Designing a minibinder against a CRP/FNR family transcriptional regulator

The target is a CRP/FNR family transcriptional regulator from Pleurocapsales: MNLLILPTNSKLSTFKAHETIPLKSESLLLIRKGIVKTTAWNPEGKIITLGYWGTGDVIGQTLSQASSDQMKCLTFVEAIYTPLKNWNVLLQPICNYIQQTEELLCILRIEKMSDRLYYALCWLANKFGCQIEEETLIELPLTHQELADLIGSSRVTVTRLINQLEQEKMIARPRYCRFSIISQAN

The starting binder is: MPKFIVVSDNEDFLDKIYRILRKYFKIIDMDDDKDDDDNEVAELILKSEDDDEIYEVTLILKQ

Computed backbone of the complex, before any changes:
């Protein structure tokens, strides 16, 4: 990962786990440490997950239609509010934001819900995974409701699909509130 | 069916309990949710390999 050049007049902000990050108009938030989840309300009034963001990512109102309730810290977070006028030094994180959003969109087009869930977990593992033996541990605390919000399903459906994927040896739950992807060898 | 509840604000401790349970029991079902206070609640249905008895264990991580 390449070091990102910081704007000279940016100030460090910190947030506690479970805290909602305040929106600031005409600013982007560069994440230095920790994990943030963004969500939105769909037209039916349901919460859907827009993405998970970690070190080196930028988020903010200008990149998303999320409201202030929709940028929530999953861990302790250190971040820098960067004025929008300085966006050019953040071009690579902005491009990564677009790519991550398109990857999620493609996953959400998968019709079979068990496959959609599996590939959503793989997508999280690709960004937040740590290889441990024959498994990739996703280093996010993930509830079944949060997975439901991510893939557009219900908590009950996700629970059944998780149990199914575990029985099929596609995923595991080696740690409390953590999932791993089991390596599939041919 | 025996029921047990473990409540802690220490995630590492709950992880140790979870791993012990996973080692000595078969987890035949697991569900999780958040309660009204935003605590993480995991409900496990366990089967003992020794006697086929079913246990319910609830792990609660207080926020």
């Amino acid at each position: 990962m390449n070091l990102l050049i910081l704007p000279t007049n940016s100030k460090l902000s910190t947030f506690k786990a479970h805290e909602t990050i305040p929106l600031k108009s005409e600013s982007l938030l560069l994440i230095r440490k920790g994990i943030v989840k963004t969500t939105a309300w769909n037209p039916e009034g349901k919460i859907i997950t827009l993405g998970y963001w970690g070190t080196g990512d930028v988020i903010g109102q200008t990149l998303s239609q999320a409201s202030s309730d929709q940028m929530k810290c999953l861990t302790f977070v250190e971040a820098i509010y960067t004025p929008l006028k300085n966006w050019n030094v953040l071009l690579q994180p902005i491009c990564n934001y677009i790519q991550q959003t398109e990857e999620l969109l493609c996953i959400l087009r998968i019709e079979k819900m068990s496959d959609r869930l599996y590939y959503a977990l793989c997508w999280l593992a690709n960004k937040f995974g740590c290889q441990i033996e024959e498994e990739t541990l996703i280093e996010l605390p993930l509830t079944h409701q949060e997975l439901a919000d991510l893939i557009g399903s219900s908590r009950v459906t996700v629970t059944r699909l998780i149990n199914q994927l575990e029985q099929e040896k596609m995923i595991a739950r080696p740690r409390y509130c953590r999932f791993s992807i089991i390596s599939q060898a041919n | 069916m025996p029921k047990f509840i473990v409540v802690s604000d220490n995630e590492d401790f709950l992880d140790k309990i979870y791993r012990i349970l996973r080692k000595y029991f078969k987890i035949i079902d697991m569900d999780d949710d958040k309660d009204d206070d935003d605590n993480e609640v995991a409900e496990l249905i366990l089967k003992s390999e020794d006697d086929d008895e079913i246990y319910e264990v609830t792990l609660i991580l207080k926020q």

All structures and effects described here come from computation, and none has been measured experimentally.

1. What does D33L, in the binder's second strand, do to the starting design? Result: Predicted binding is essentially unchanged, so the starting design stays. Leucine still rests against the target's Arg155 but cannot form aspartate's salt bridge, and binder Asp32 loses a hydrogen bond to the backbone of target His144. The bridge appears dispensable.

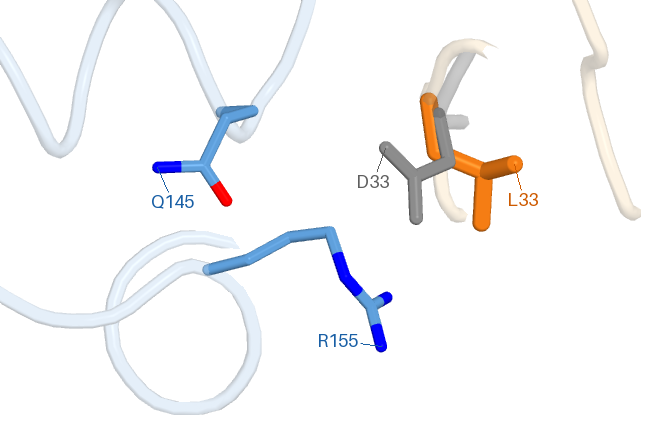
D33L near the target's Gln145 and Arg155, with the old side chain gray, the new one orange and target residues blue. Here and below, any dashes link polar atoms that lie close in one sampled model; a bond that most other predictions lack is treated as absent in the text.

2. How does E40L fare in the third strand? Result: It is computed to be favorable and becomes the current lead. Glutamate only grazed the target's Tyr176 and Cys177, and leucine grazes these and Thr143. Such faint contacts explain little, though a nonpolar side chain may suit these neighbors better than a charge.

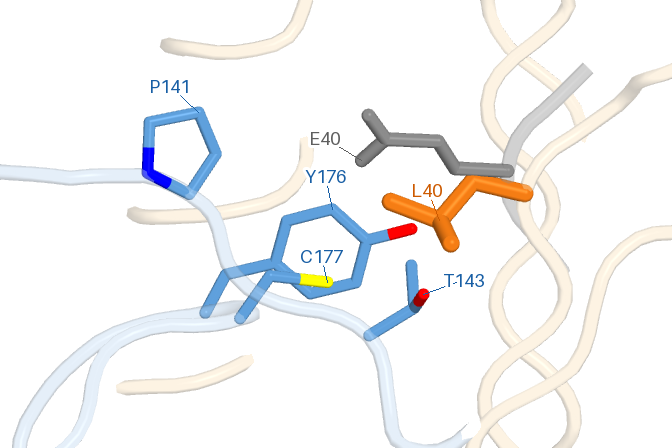
E40L with the target's Pro141, Thr143, Tyr176 and Cys177.

3. What follows from D32Y, an aromatic ring for an acid in the second strand? Result: This replacement is predicted to boost binding greatly and is carried forward. Aspartate touched the target's His144 and formed a salt bridge with Arg173. Tyrosine gives up the bridge, lies against target His144, Arg173, Cys177 and Phe179, and makes a backbone-to-backbone hydrogen bond with His144. Binder Asp31 now reaches His144 too. Covering this partly nonpolar patch is probably worth more than the charge pair.

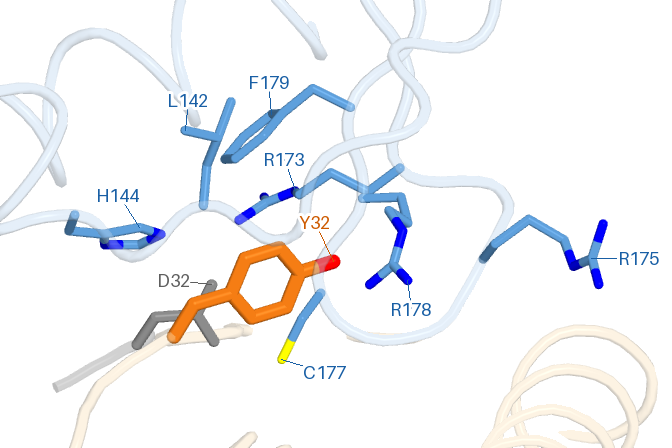
D32Y among the target's His144, Arg173, Cys177 and Phe179.

4. What about lengthening the neighboring acid with D33E? Result: The change is predicted to be neutral and is not kept. Glutamate loses the salt bridge to the target's Arg155 and merely brushes Thr143. As with leucine, the loss seems to cost little.

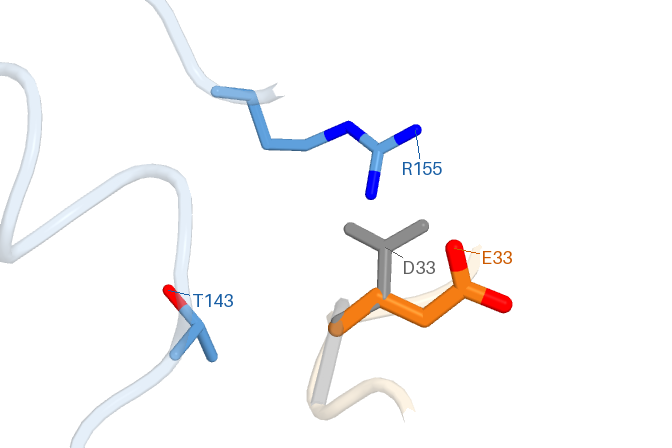
D33E with the target's Thr143 and Arg155.

5. How does the first helix respond to L14F? Result: The mutant ranks far worse than the current lead. Phenylalanine meets the target's Tyr176, as leucine did, but binder Asp15 loses its packing against that ring, and binder Leu40 shifts from target Cys177 toward Pro141. The extra bulk may disturb the fit around Tyr176.

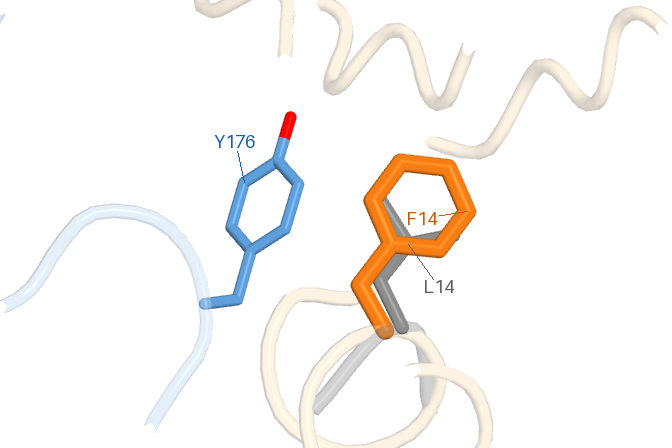
L14F beside the target's Tyr176.

6. Does it matter if I27V trims a methyl group from the second strand? Result: Predicted binding is improved, and this mutant becomes the current lead. Neither isoleucine nor valine is in steady contact with the target, so the contacts leave the gain unexplained.

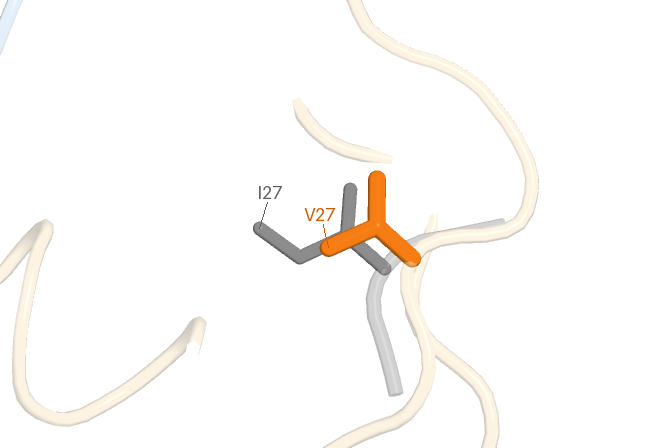
I27V, with no target residue near enough to be drawn.

7. What happens with Y32R/L59F/I60L, spanning the second and fourth strands? Result: The combination is predicted to be strongly deleterious and is dropped. In the current lead, Tyr32 covers the patch around target His144 and Phe179, Leu59 lies against target Tyr176, and Ile60 skims it. The mutant cannot be placed reliably on the target, so its contacts are unknown, and no single replacement can be blamed.

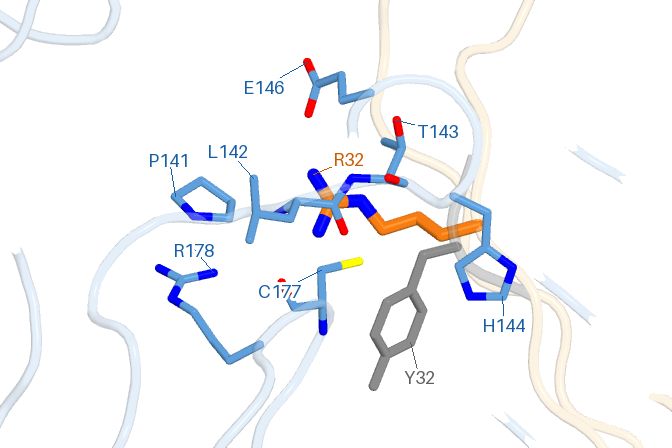
Y32R, laid onto the earlier design's pose, near the target's Thr143, His144 and Cys177.

8. What does L14K, a positive charge in the first helix, bring? Result: It is predicted to diminish binding sharply. Lysine still touches the target's Tyr176, but binder Tyr18 and Arg19 lose contact with target Pro174 and Arg175, respectively. Together with the phenylalanine mutant, this suggests that a compact, nonpolar side chain seats the helix best.

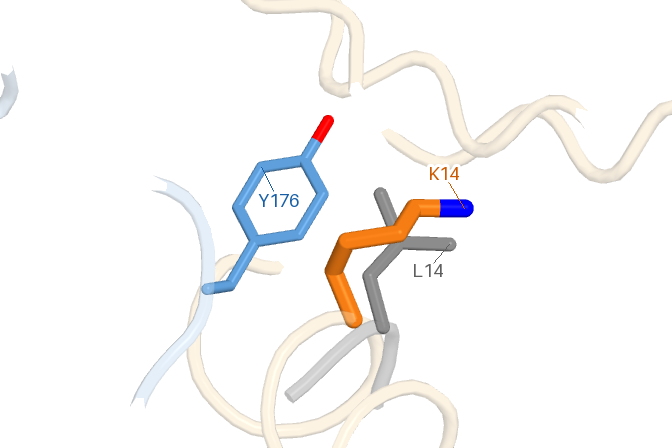
L14K beside the target's Tyr176.

9. One residue along, how does the amide of D15Q compare with the acid? Result: It is computed to be highly unfavorable. Aspartate lay against the target's Arg175 and Tyr176 and hydrogen-bonded to the Tyr176 backbone. Glutamine keeps that bond and adds another to the Pro174 backbone, but neither it nor binder Leu14 now packs against Tyr176, and binder Tyr18 leaves Pro174. A short acid probably fits this arginine-rich loop better.

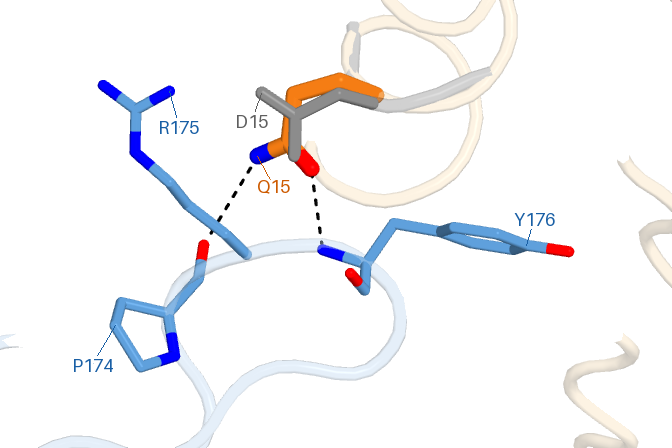
D15Q with the target's Pro174, Arg175 and Tyr176.

10. What is the effect of M30W in the second strand? Result: Predicted binding is reduced, so methionine stays. Tryptophan still leans on the target's Arg173, but the hydrogen bond from the binder's backbone to that residue disappears, as does binder Asp31's packing against target His144. The large ring may displace the strand.

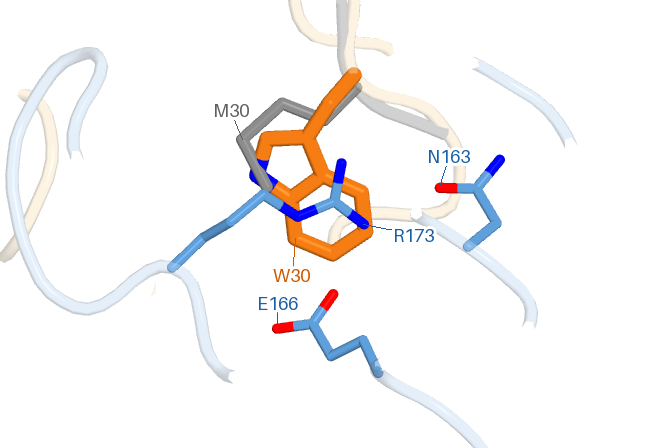
M30W near the target's Asn163, Glu166 and Arg173.

11. How does a smaller side chain, Y18V, do in the first helix? Result: This mutant ranks much worse. Tyrosine hydrogen-bonded to the backbone of target Arg173 and stretched along Pro174, Arg175 and Tyr176, whereas valine reaches only Tyr176. Other contacts rearrange, with binder Asp15 and Leu40 losing their packing against Tyr176 and binder Glu11 gaining it. Tyrosine's reach and hydroxyl both seem useful.

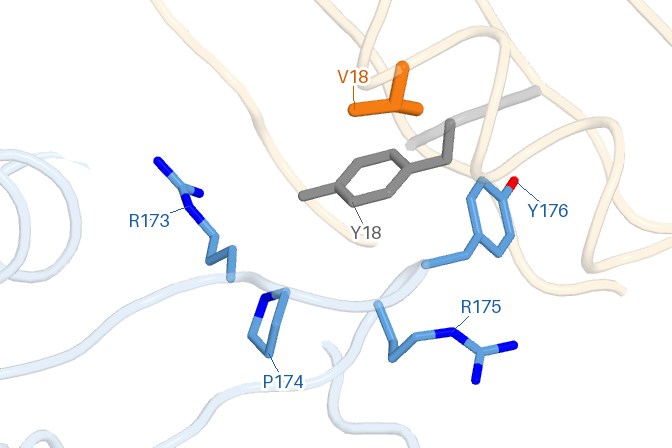
Y18V along the target's Arg173, Pro174, Arg175 and Tyr176.

12. Earlier in that helix, what comes of E11I? Result: The mutant ranks about level with the current lead, which is retained. Isoleucine trades glutamate's salt bridge to target Arg178 for contact with Tyr176. Binder Asp15 takes up the pairing with Arg178, which may compensate.

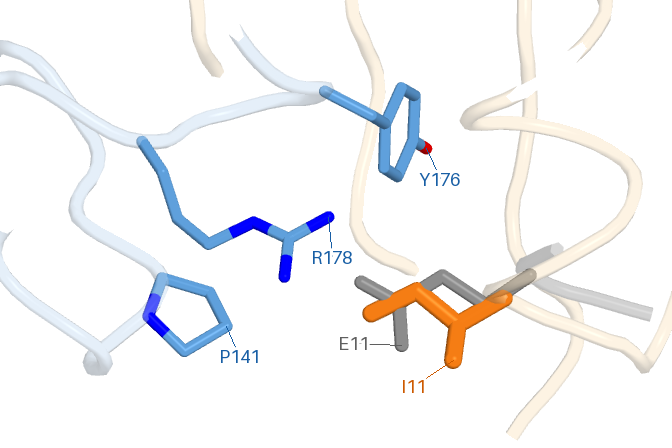
E11I with the target's Pro141, Tyr176 and Arg178.

13. What does M30Q/L61K/Q63N do, altering the second strand, fourth strand and tail together? Result: It is predicted to be beneficial and becomes the current lead. Gln30 stays against the target's Arg173, though without the backbone hydrogen bond. Lys61 preserves leucine's packing and backbone hydrogen bond with target Tyr176. Asn63 keeps glutamine's hydrogen bond to target His18 and now also nestles against it. Binder Asp38 gains a hydrogen bond to His18, and binder Glu11 meets Tyr176. The credit cannot be divided among the replacements.

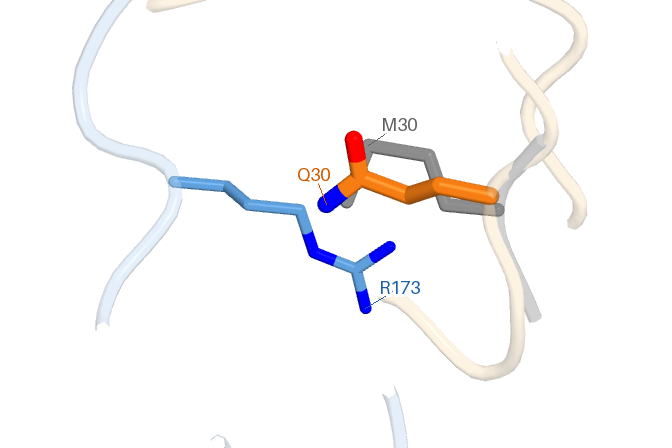
M30Q beside the target's Arg173.

14. How does Q30V/Y32Q/L59S compare? Result: Predicted binding is reduced, and the set is discarded. Val30 regains the backbone hydrogen bond to target Arg173. Gln32 keeps the backbone pairing with target His144 and hydrogen-bonds to the Leu142 backbone, but loses tyrosine's packing against Thr143, His144 and Arg173. Ser59 retains its backbone bond to target Tyr176 without leucine's packing. Lost surface contact is a plausible cause, though no replacement is isolated.

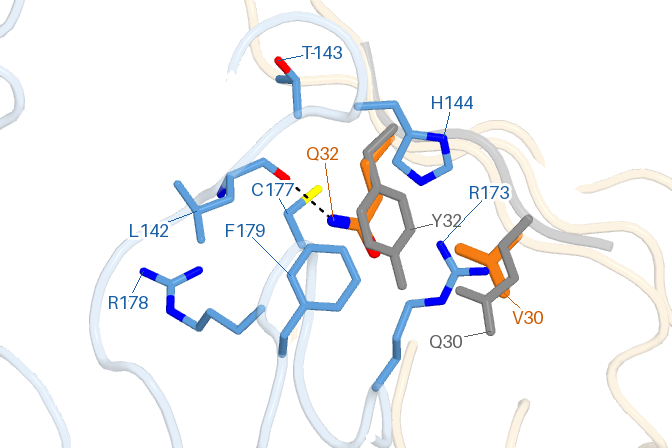
Y32Q and Q30V near the target's Leu142, His144, Arg173 and Phe179.

15. What does Q30Y do on its own? Result: It is predicted to diminish binding substantially. Tyrosine keeps contact with the target's Arg173, restores the backbone hydrogen bond to it and bonds to the Cys177 backbone, while binder Asp38 loses its bond to target His18. The local gains do not explain the drop, but tryptophan's result also suggests that large rings fit poorly here.

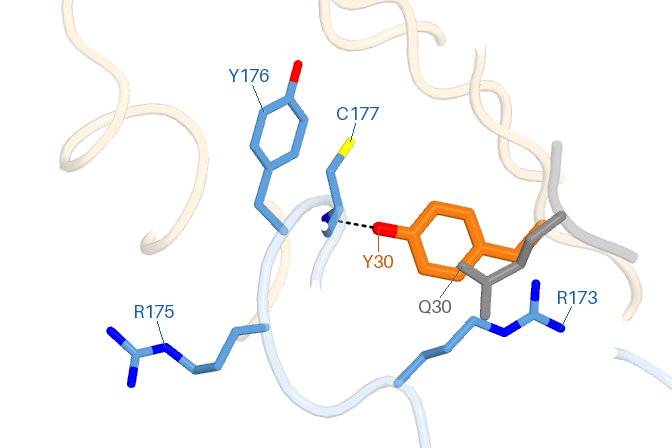
Q30Y with the target's Arg173, Arg175, Tyr176 and Cys177.

16. And an acid at the same position, Q30D? Result: It is computed to be unfavorable, so glutamine stays. Aspartate adds a salt bridge and a backbone hydrogen bond to the target's Arg173. However, binder Arg22 now sits near that like-charged arginine, and binder Tyr18 loses contact with target Pro174. These shifts may outweigh the new bonds.

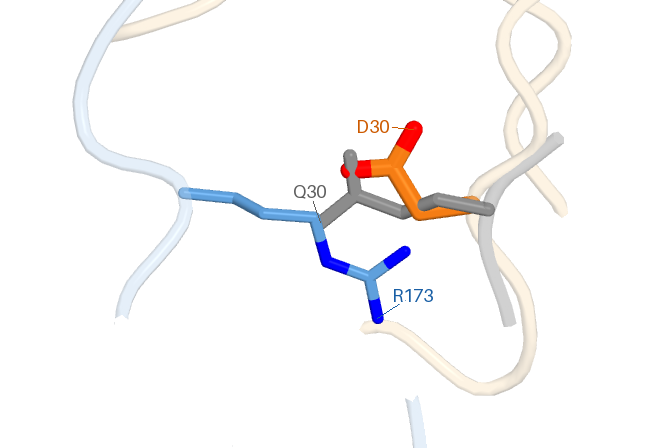
Q30D beside the target's Arg173.

The best design is mutant 13, which carries I27V/M30Q/D32Y/E40L/L61K/Q63N and ranks far better than the start, with a confidently predicted interface: MPKFIVVSDNEDFLDKIYRILRKYFKVIDQDYDKDDDDNLVAELILKSEDDDEIYEVTLIKKN

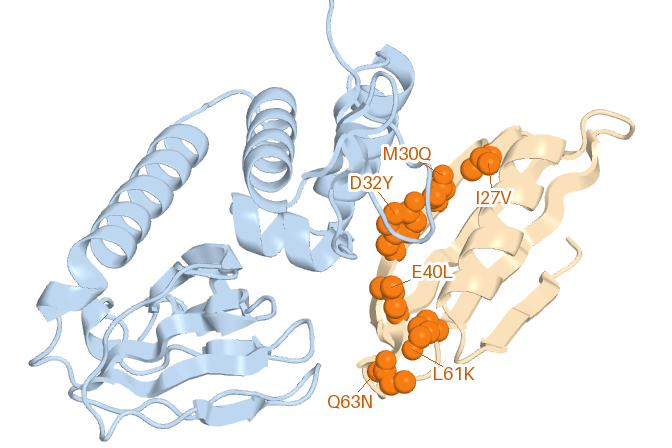
The final complex, with the target pale blue, the binder pale orange and side chains that differ from the start as orange spheres.

What does this target want from a binder? The predictions favor a close fit around its loop from Arg173 to Arg178, especially Tyr176. On the binder's helix, that means compact, nonpolar Leu14, short, acidic Asp15, and Tyr18 with its ring and hydroxyl. From the strands, Leu40, Leu59 and Lys61 also meet target Tyr176, though the latter two were never changed alone. Binder position 32 favors tyrosine, spread between target His144 and Phe179, and position 30 appears to suit a flexible, uncharged side chain such as glutamine or methionine. Valine is preferred at 27 for reasons the contacts do not reveal.

The predictions disfavor an aromatic ring or positive charge at binder position 14, glutamine at 15, valine at 18, and large rings or aspartate at 30. Salt bridges from positions 11 and 33 appear optional, and added hydrogen bonds or charge pairs do not seem to repay lost packing against the target's loop.